# Mutating a nanobody against a bacterial N-acetyltransferase

The starting design is a 118-residue nanobody with no convincingly predicted position on its target, a bacterial N-acetyltransferase. All structures and changes in binding described here are computed, not measured.

Target: MSSDEITITNNPEKGRYETTVDGKLALLEYRDAGGQRYYTHTEVPPALEGRGIGSRLACAALDEAQAQQLSIVPLCPFVRSYIDRHPEYKPLVKF

Starting nanobody: QVQLVESGGGLVRPGGSLRLSCAASGSISEFDLLGWYRQAPGKQRELVARILDDGMTYYADSVKGRFTISRDNAKNAVYLQMNSLKPEDTAVYYCNALRYRGTLITYWGQGTQVTVSS

In silico complex, binder last:
Amino acid sequence: MSSDEITITNNPEKGRYETTVDGKLALLEYRDAGGQRYYTHTEVPPALEGRGIGSRLACAALDEAQAQQLSIVPLCPFVRSYIDRHPEYKPLVKF
Amino acid sequence: QVQLVESGGGLVRPGGSLRLSCAASGSISEFDLLGWYRQAPGKQRELVARILDDGMTYYADSVKGRFTISRDNAKNAVYLQMNSLKPEDTAVYYCNALRYRGTLITYWGQGTQVTVSS
């Protein structure tokens, strides 16, 4: 378990999971359409790379999708790769 | 404005095969997702297969191992190879394309009938 004090927040008005670390914004964007959540873009500023922030964004987004039993579409390559490494989320990917 | 036109449907006996084609009037390379859906009489439209822009595929559990989706960007076409067909595969099959550029834009074909019957 990480001891980093990173808080991931879902901002539904902007359609993204986000966190600010060292004054820099990292995010995972989504769009809800047709009863599915489409993960469209993940952005981690270069200064924050290598700290696992992208994976924490994906984890928070996918855990919420699992808890709500959302149908998800990972358009974002980062989220697709994360799901490949964490196959417990694969049943959510449809349709 | 993109048009999708399906072909290849028809009547086939159980255990048979069909190959559906979906021709696009524009470049399919601009779409993030391409797919096939089907709707049987009195049922909701359901996803059959999808293919992402990087070639990753997804299949409904009911068709896994029997159906294969593919794309040919040079021909602007999407295909659904359907093997080991069963009566429960009887439906109208629709081609679908999705593009995201700040807004999700969805295109549907008119559908092609597949009937699996003795």

Each variant is built on the template, the best design so far. Mutations are always in the nanobody, and residues are numbered sequentially along each chain.

1. Problem: Leu98, in CDR3, has no reliable contacts in the starting model. Does Leu98Ile make a better or a worse binder? Solution: A far better one, by prediction, and it becomes the template. The nanobody now settles into place, with Ile98 against Tyr38 on a target strand. Isoleucine branches close to the backbone, which may steady CDR3 in a shape that fits.

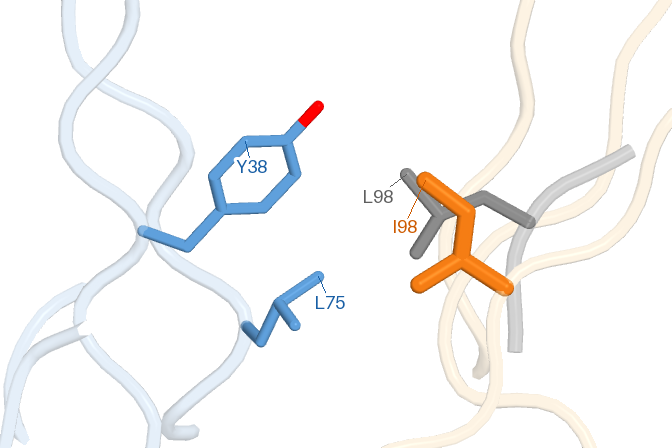
Leu98Ile beside target Tyr38 and Leu75, with the old side chain gray, the new one orange and target residues blue. Each close-up shows one of several predicted models, with close polar atoms joined by dashes; the discussion ignores those that don't recur across predictions.

2. Problem: Leu104, in CDR3, rests against target Arg31 and Tyr38. How does the Leu104Ala variant bind compared with the template? Solution: It is predicted to bind far more weakly, and is dropped. The nanobody no longer has a clear placement. Alanine is probably too short to cover the tyrosine ring and the arginine's hydrocarbon stem.

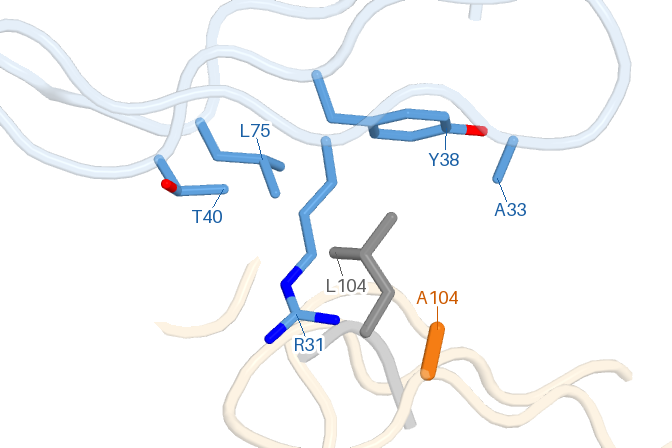
Leu104Ala with target Arg31, Ala33, Tyr38, Thr40 and Leu75.

3. Problem: Gly102, in CDR3, hydrogen-bonds through its backbone to target Arg31. Does Gly102Ala compromise binding? Solution: Yes, predicted binding suffers badly, so glycine stays. No dependable complex emerges. Even a methyl group may crowd this spot or disfavor a backbone turn that glycine makes easily.

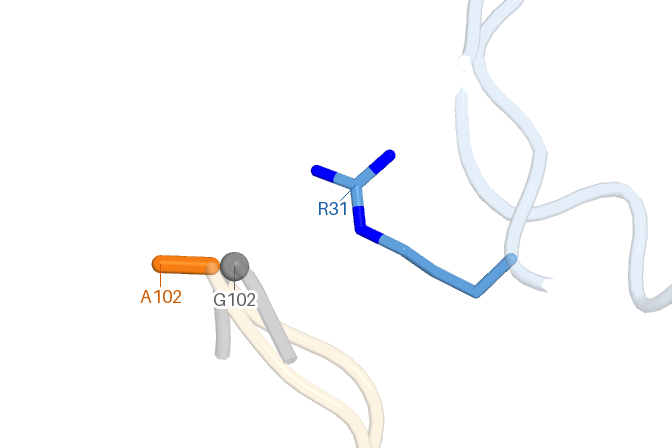
Gly102Ala, laid onto the template's pose, beside target Arg31.

4. Problem: Tyr100, in CDR3, hydrogen-bonds to target Glu29 and Arg31 and lies against Arg31 and Thr40. Is the binder better or worse with Tyr100Phe? Solution: Far worse in the prediction, and the template stands. Its position on the target becomes uncertain. Phenylalanine lacks only the hydroxyl, suggesting that a bare ring suits these charged neighbors poorly.

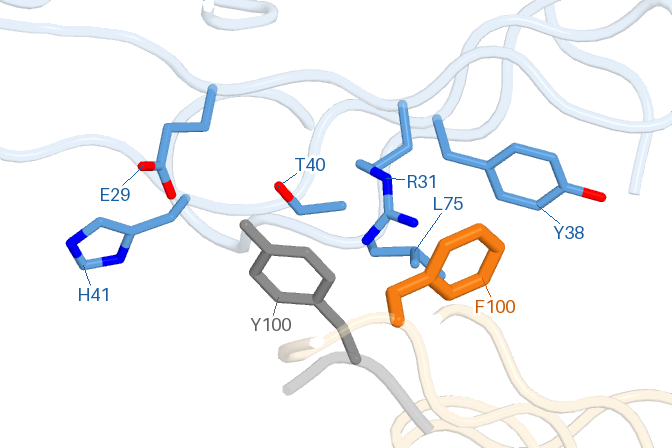
Tyr100Phe among target residues including Glu29, Arg31 and Thr40.

5. Problem: Asp32, in CDR1, touches target Leu75. How does Asp32Thr compare with the template? Solution: Its modelled binding is weaker, so aspartate remains. Threonine still touches Leu75, but the nanobody's Arg50 loses its hydrogen bonds to target Gln36 and Tyr38. The cost may come from a shift in how the nanobody sits.

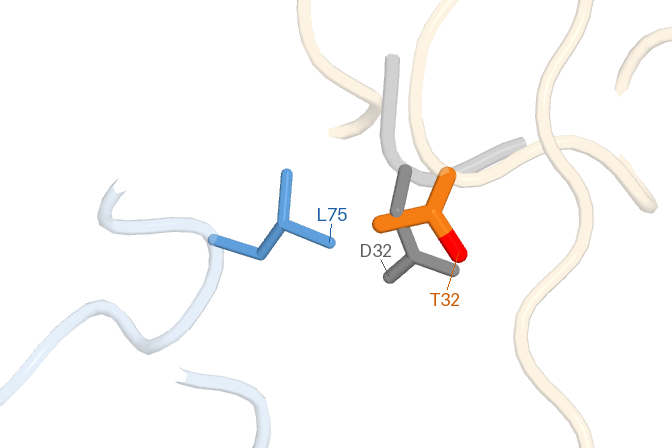
Asp32Thr beside target Leu75.

6. Problem: Tyr58, in CDR2, leans on target Lys94 and Phe95. Does Tyr58His harm binding? Solution: No, predicted binding is about the same, and the template is unchanged. Histidine keeps both contacts and adds a hydrogen bond to the Phe95 backbone. That bond may only offset the smaller ring or the cost of shedding water.

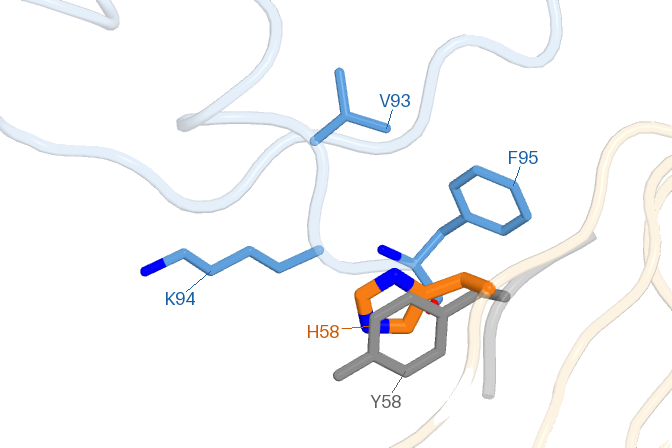
Tyr58His with target Val93, Lys94 and Phe95.

7. Problem: Arg50, in CDR2, hydrogen-bonds to target Gln36 and Tyr38 and touches Phe95, while the nanobody's Leu104 meets target Arg31 and Tyr38. Does Arg50Lys/Leu104Tyr give a better or a worse binder? Solution: A far worse one, as computed, and neither mutation is kept. The complex loses its defined arrangement. Lysine may miss arginine's hydrogen bonds, or tyrosine may be too bulky, but their effects cannot be separated.

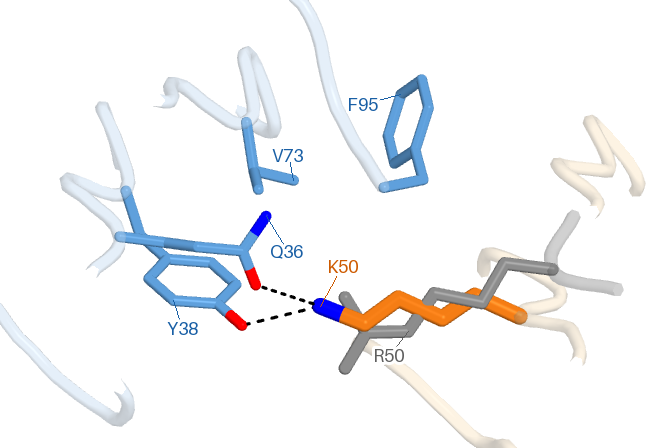
Arg50Lys with target Gln36, Tyr38, Val73 and Phe95.

8. Problem: Leu33, in CDR1, sits against target Leu75. How does the Leu33Asp variant bind relative to the template? Solution: Far more weakly, the model predicts, so leucine stays. No reliable docking remains. Aspartate likely replaces a favorable hydrophobic contact with a charge that is costly to bury.

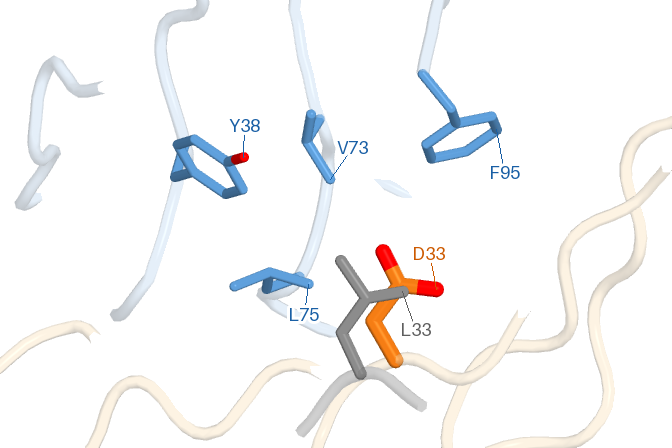
Leu33Asp with target Tyr38, Val73, Leu75 and Phe95.

9. Problem: Thr57, in CDR2, makes no lasting target contact, whereas Tyr100 engages target Glu29, Arg31 and Thr40. Does Thr57Ser/Tyr100Met compromise binding? Solution: Yes, predicted binding weakens, and the pair is discarded. Met100 touches target Arg31, Tyr38, Thr40 and Leu75 and forms a backbone hydrogen bond to Arg31, but the Glu29 bond is gone. The nanobody's Leu33 gains contact with target Tyr38 as Ile98 loses it, while Arg50 and Tyr58 let go of target Gln36 and Lys94, respectively. Losing the tyrosine hydroxyl is a plausible cause, though serine may contribute.

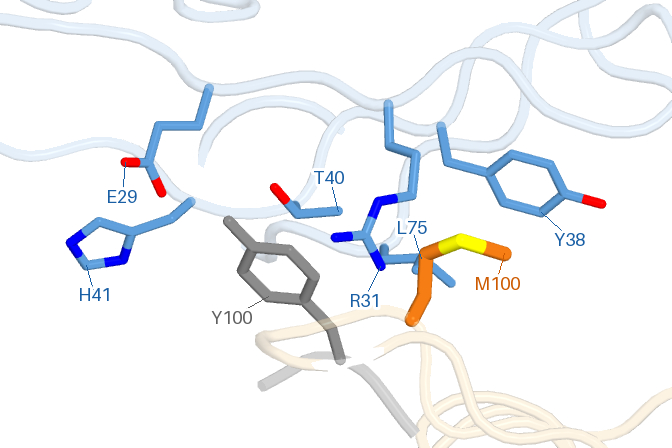
Tyr100Met among target residues including Glu29, Arg31, Tyr38 and Leu75.

10. Problem: Asp54, in CDR2, lies against target Arg80 and forms a salt bridge with it. Does Asp54Trp improve or worsen the binder? Solution: It is predicted to worsen it, so aspartate is retained. Tryptophan touches target Pro77 and Arg80, but the salt bridge disappears, as does contact between the nanobody's Leu52 and Arg80. Extra surface seems a poor exchange for a complementary charge.

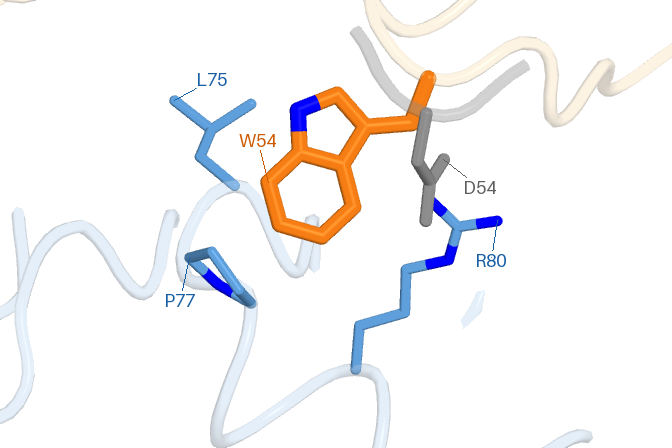
Asp54Trp with target Leu75, Pro77 and Arg80.

11. Problem: Thr57 has no regular target partner, and Leu104 covers target Arg31 and Tyr38. How does Thr57Ser/Leu104Arg bind compared with the template? Solution: Computed binding is far weaker, and both mutations are dropped. The nanobody cannot be placed with confidence. A positive charge beside target Arg31 could be repelled, although this variant does not isolate that effect.

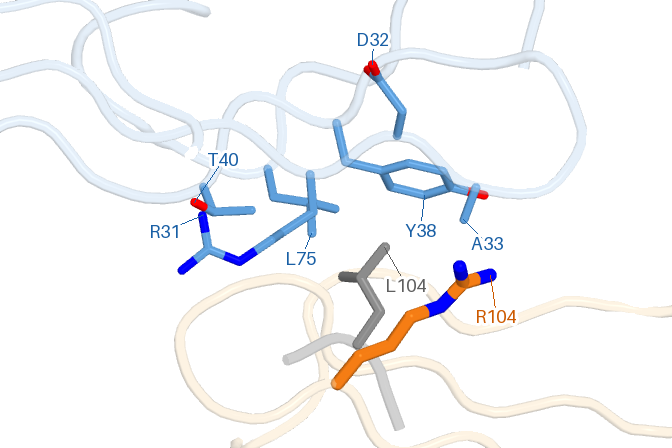
Leu104Arg, laid onto the template's pose, near target residues including Arg31 and Tyr38.

12. Problem: Thr57 still lacks a consistent contact with the target. Does Thr57Ala weaken binding? Solution: It doesn't; it strengthens predicted binding, and this variant becomes the template. Alanine has no consistent partner either, so the contacts do not explain the gain.

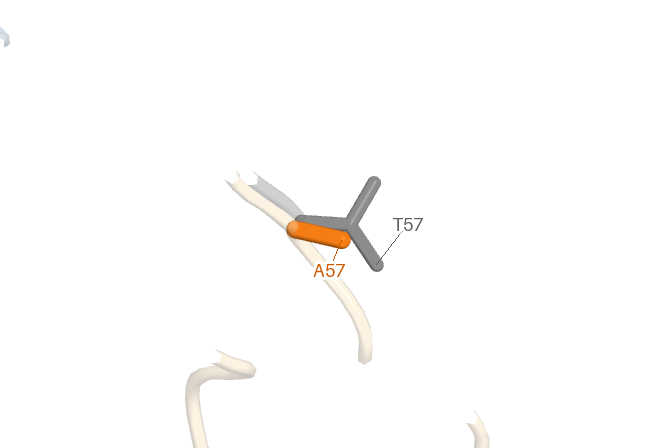
Thr57Ala, with no target residue close enough to draw.

13. Problem: Arg50 hydrogen-bonds to target Gln36 and Tyr38 and touches Phe95, while Arg99, in CDR3, has no stable hold on the target. Does Arg50Tyr/Arg99Ile make a better or a worse binder? Solution: A better one, by prediction, and both mutations enter the template. Tyr50 gives up the hydrogen bonds and nestles against target Val73 and Phe95, and framework Ala60 now reaches Phe95 too. An aromatic ring may suit this hydrophobic patch, but the pair alone cannot show which mutation helps.

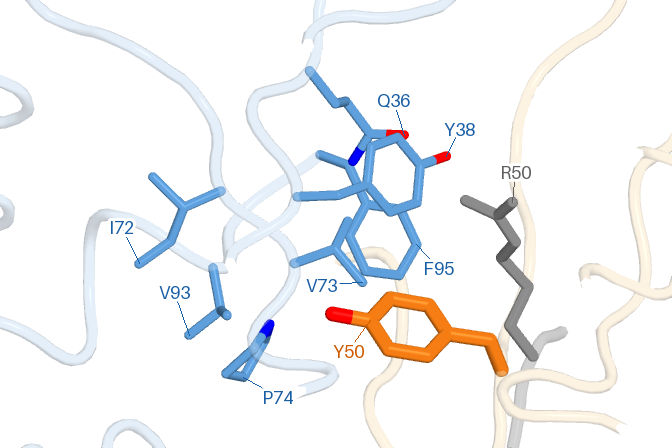
Arg50Tyr among target residues including Gln36, Tyr38, Val73 and Phe95.

14. Problem: Tyr58 now rests on target Val93 and Phe95. How does Tyr58Ser compare with the template? Solution: It is expected to bind more tightly, and is carried forward. Serine keeps the Phe95 contact and hydrogen-bonds to the Val93 backbone, while the nanobody's Met56 gains contacts with target Pro74 and Val93. The smaller side chain probably lets CDR2 settle closer.

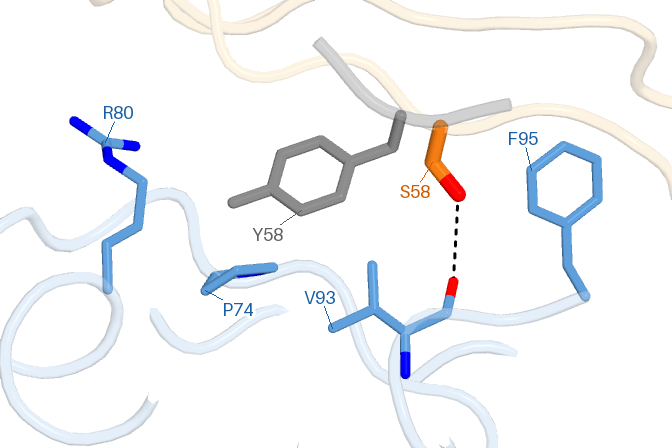
Tyr58Ser with target Pro74, Arg80, Val93 and Phe95.

15. Problem: Tyr50 contacts target Val73 and Phe95. Does Tyr50Arg compromise binding? Solution: Yes, modelled binding weakens, so tyrosine stays. Arginine regains its hydrogen bonds to target Gln36 and Tyr38 and still touches Phe95. The nanobody's Leu33, Leu52 and Met56 also gather on Phe95, but Leu33 leaves target Leu75, Leu47 leaves Phe95 and Leu52 leaves Pro74. With Ile99 unchanged, this isolates a preference for tyrosine in this template, perhaps because it preserves the surrounding hydrophobic fit.

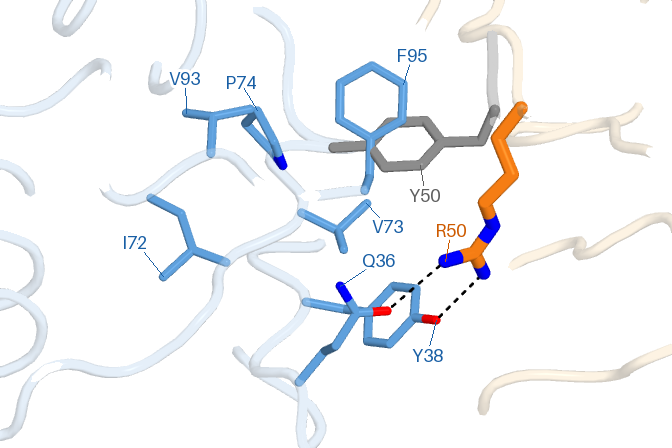
Tyr50Arg among target residues including Gln36, Tyr38, Val73 and Phe95.

16. Problem: Gly102 makes its backbone hydrogen bond to target Arg31. Is the binder better or worse with Gly102Asn? Solution: Worse, as predicted, and the template keeps glycine. The hydrogen bond survives, so contacts alone do not account for the loss. As with alanine, a side chain may strain the loop, though asparagine adopts glycine-like turns more readily.

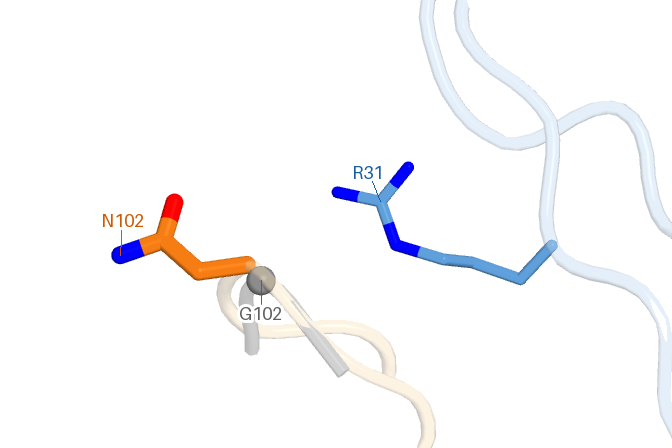
Gly102Asn beside target Arg31.

The best design is variant 14, Arg50Tyr/Thr57Ala/Tyr58Ser/Leu98Ile/Arg99Ile relative to the start. It has a confidently modelled interface and is predicted to bind far better than the starting nanobody.

Final sequence: QVQLVESGGGLVRPGGSLRLSCAASGSISEFDLLGWYRQAPGKQRELVAYILDDGMASYADSVKGRFTISRDNAKNAVYLQMNSLKPEDTAVYYCNAIIYRGTLITYWGQGTQVTVSS

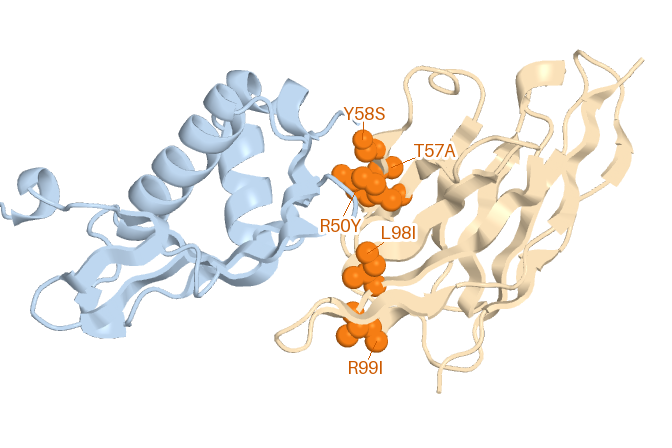
The final complex, with the target pale blue, the nanobody pale orange and side chains that differ from the start as orange spheres.

On the target's strands around Glu29, Arg31 and Tyr38, the predictions favor a precisely shaped CDR3: branched, hydrophobic Ile98, Tyr100 with its hydroxyl, glycine at 102 and leucine at 104. Around target Val73, Pro74, Leu75 and Phe95, they favor hydrophobic contact from the nanobody's Leu33, Leu47, Tyr50, Leu52, Met56 and Ala60. Small, polar Ser58 reaches the target backbone at Val93, and acidic Asp53 and Asp54 pair with Arg80 on a target helix. Aspartate at 32 and alanine at 57 are each preferred to threonine, for less evident reasons.

The predictions argue against adding a side chain at 102, removing the hydroxyl at 100, shrinking Leu104, putting an acid at 33 or trading the salt bridge at 54 for bulk. They also suggest judging a hydrogen bond by its surroundings: histidine gains one at 58 without benefit, and at 50 a well-seated ring outperforms a hydrogen-bonding arginine.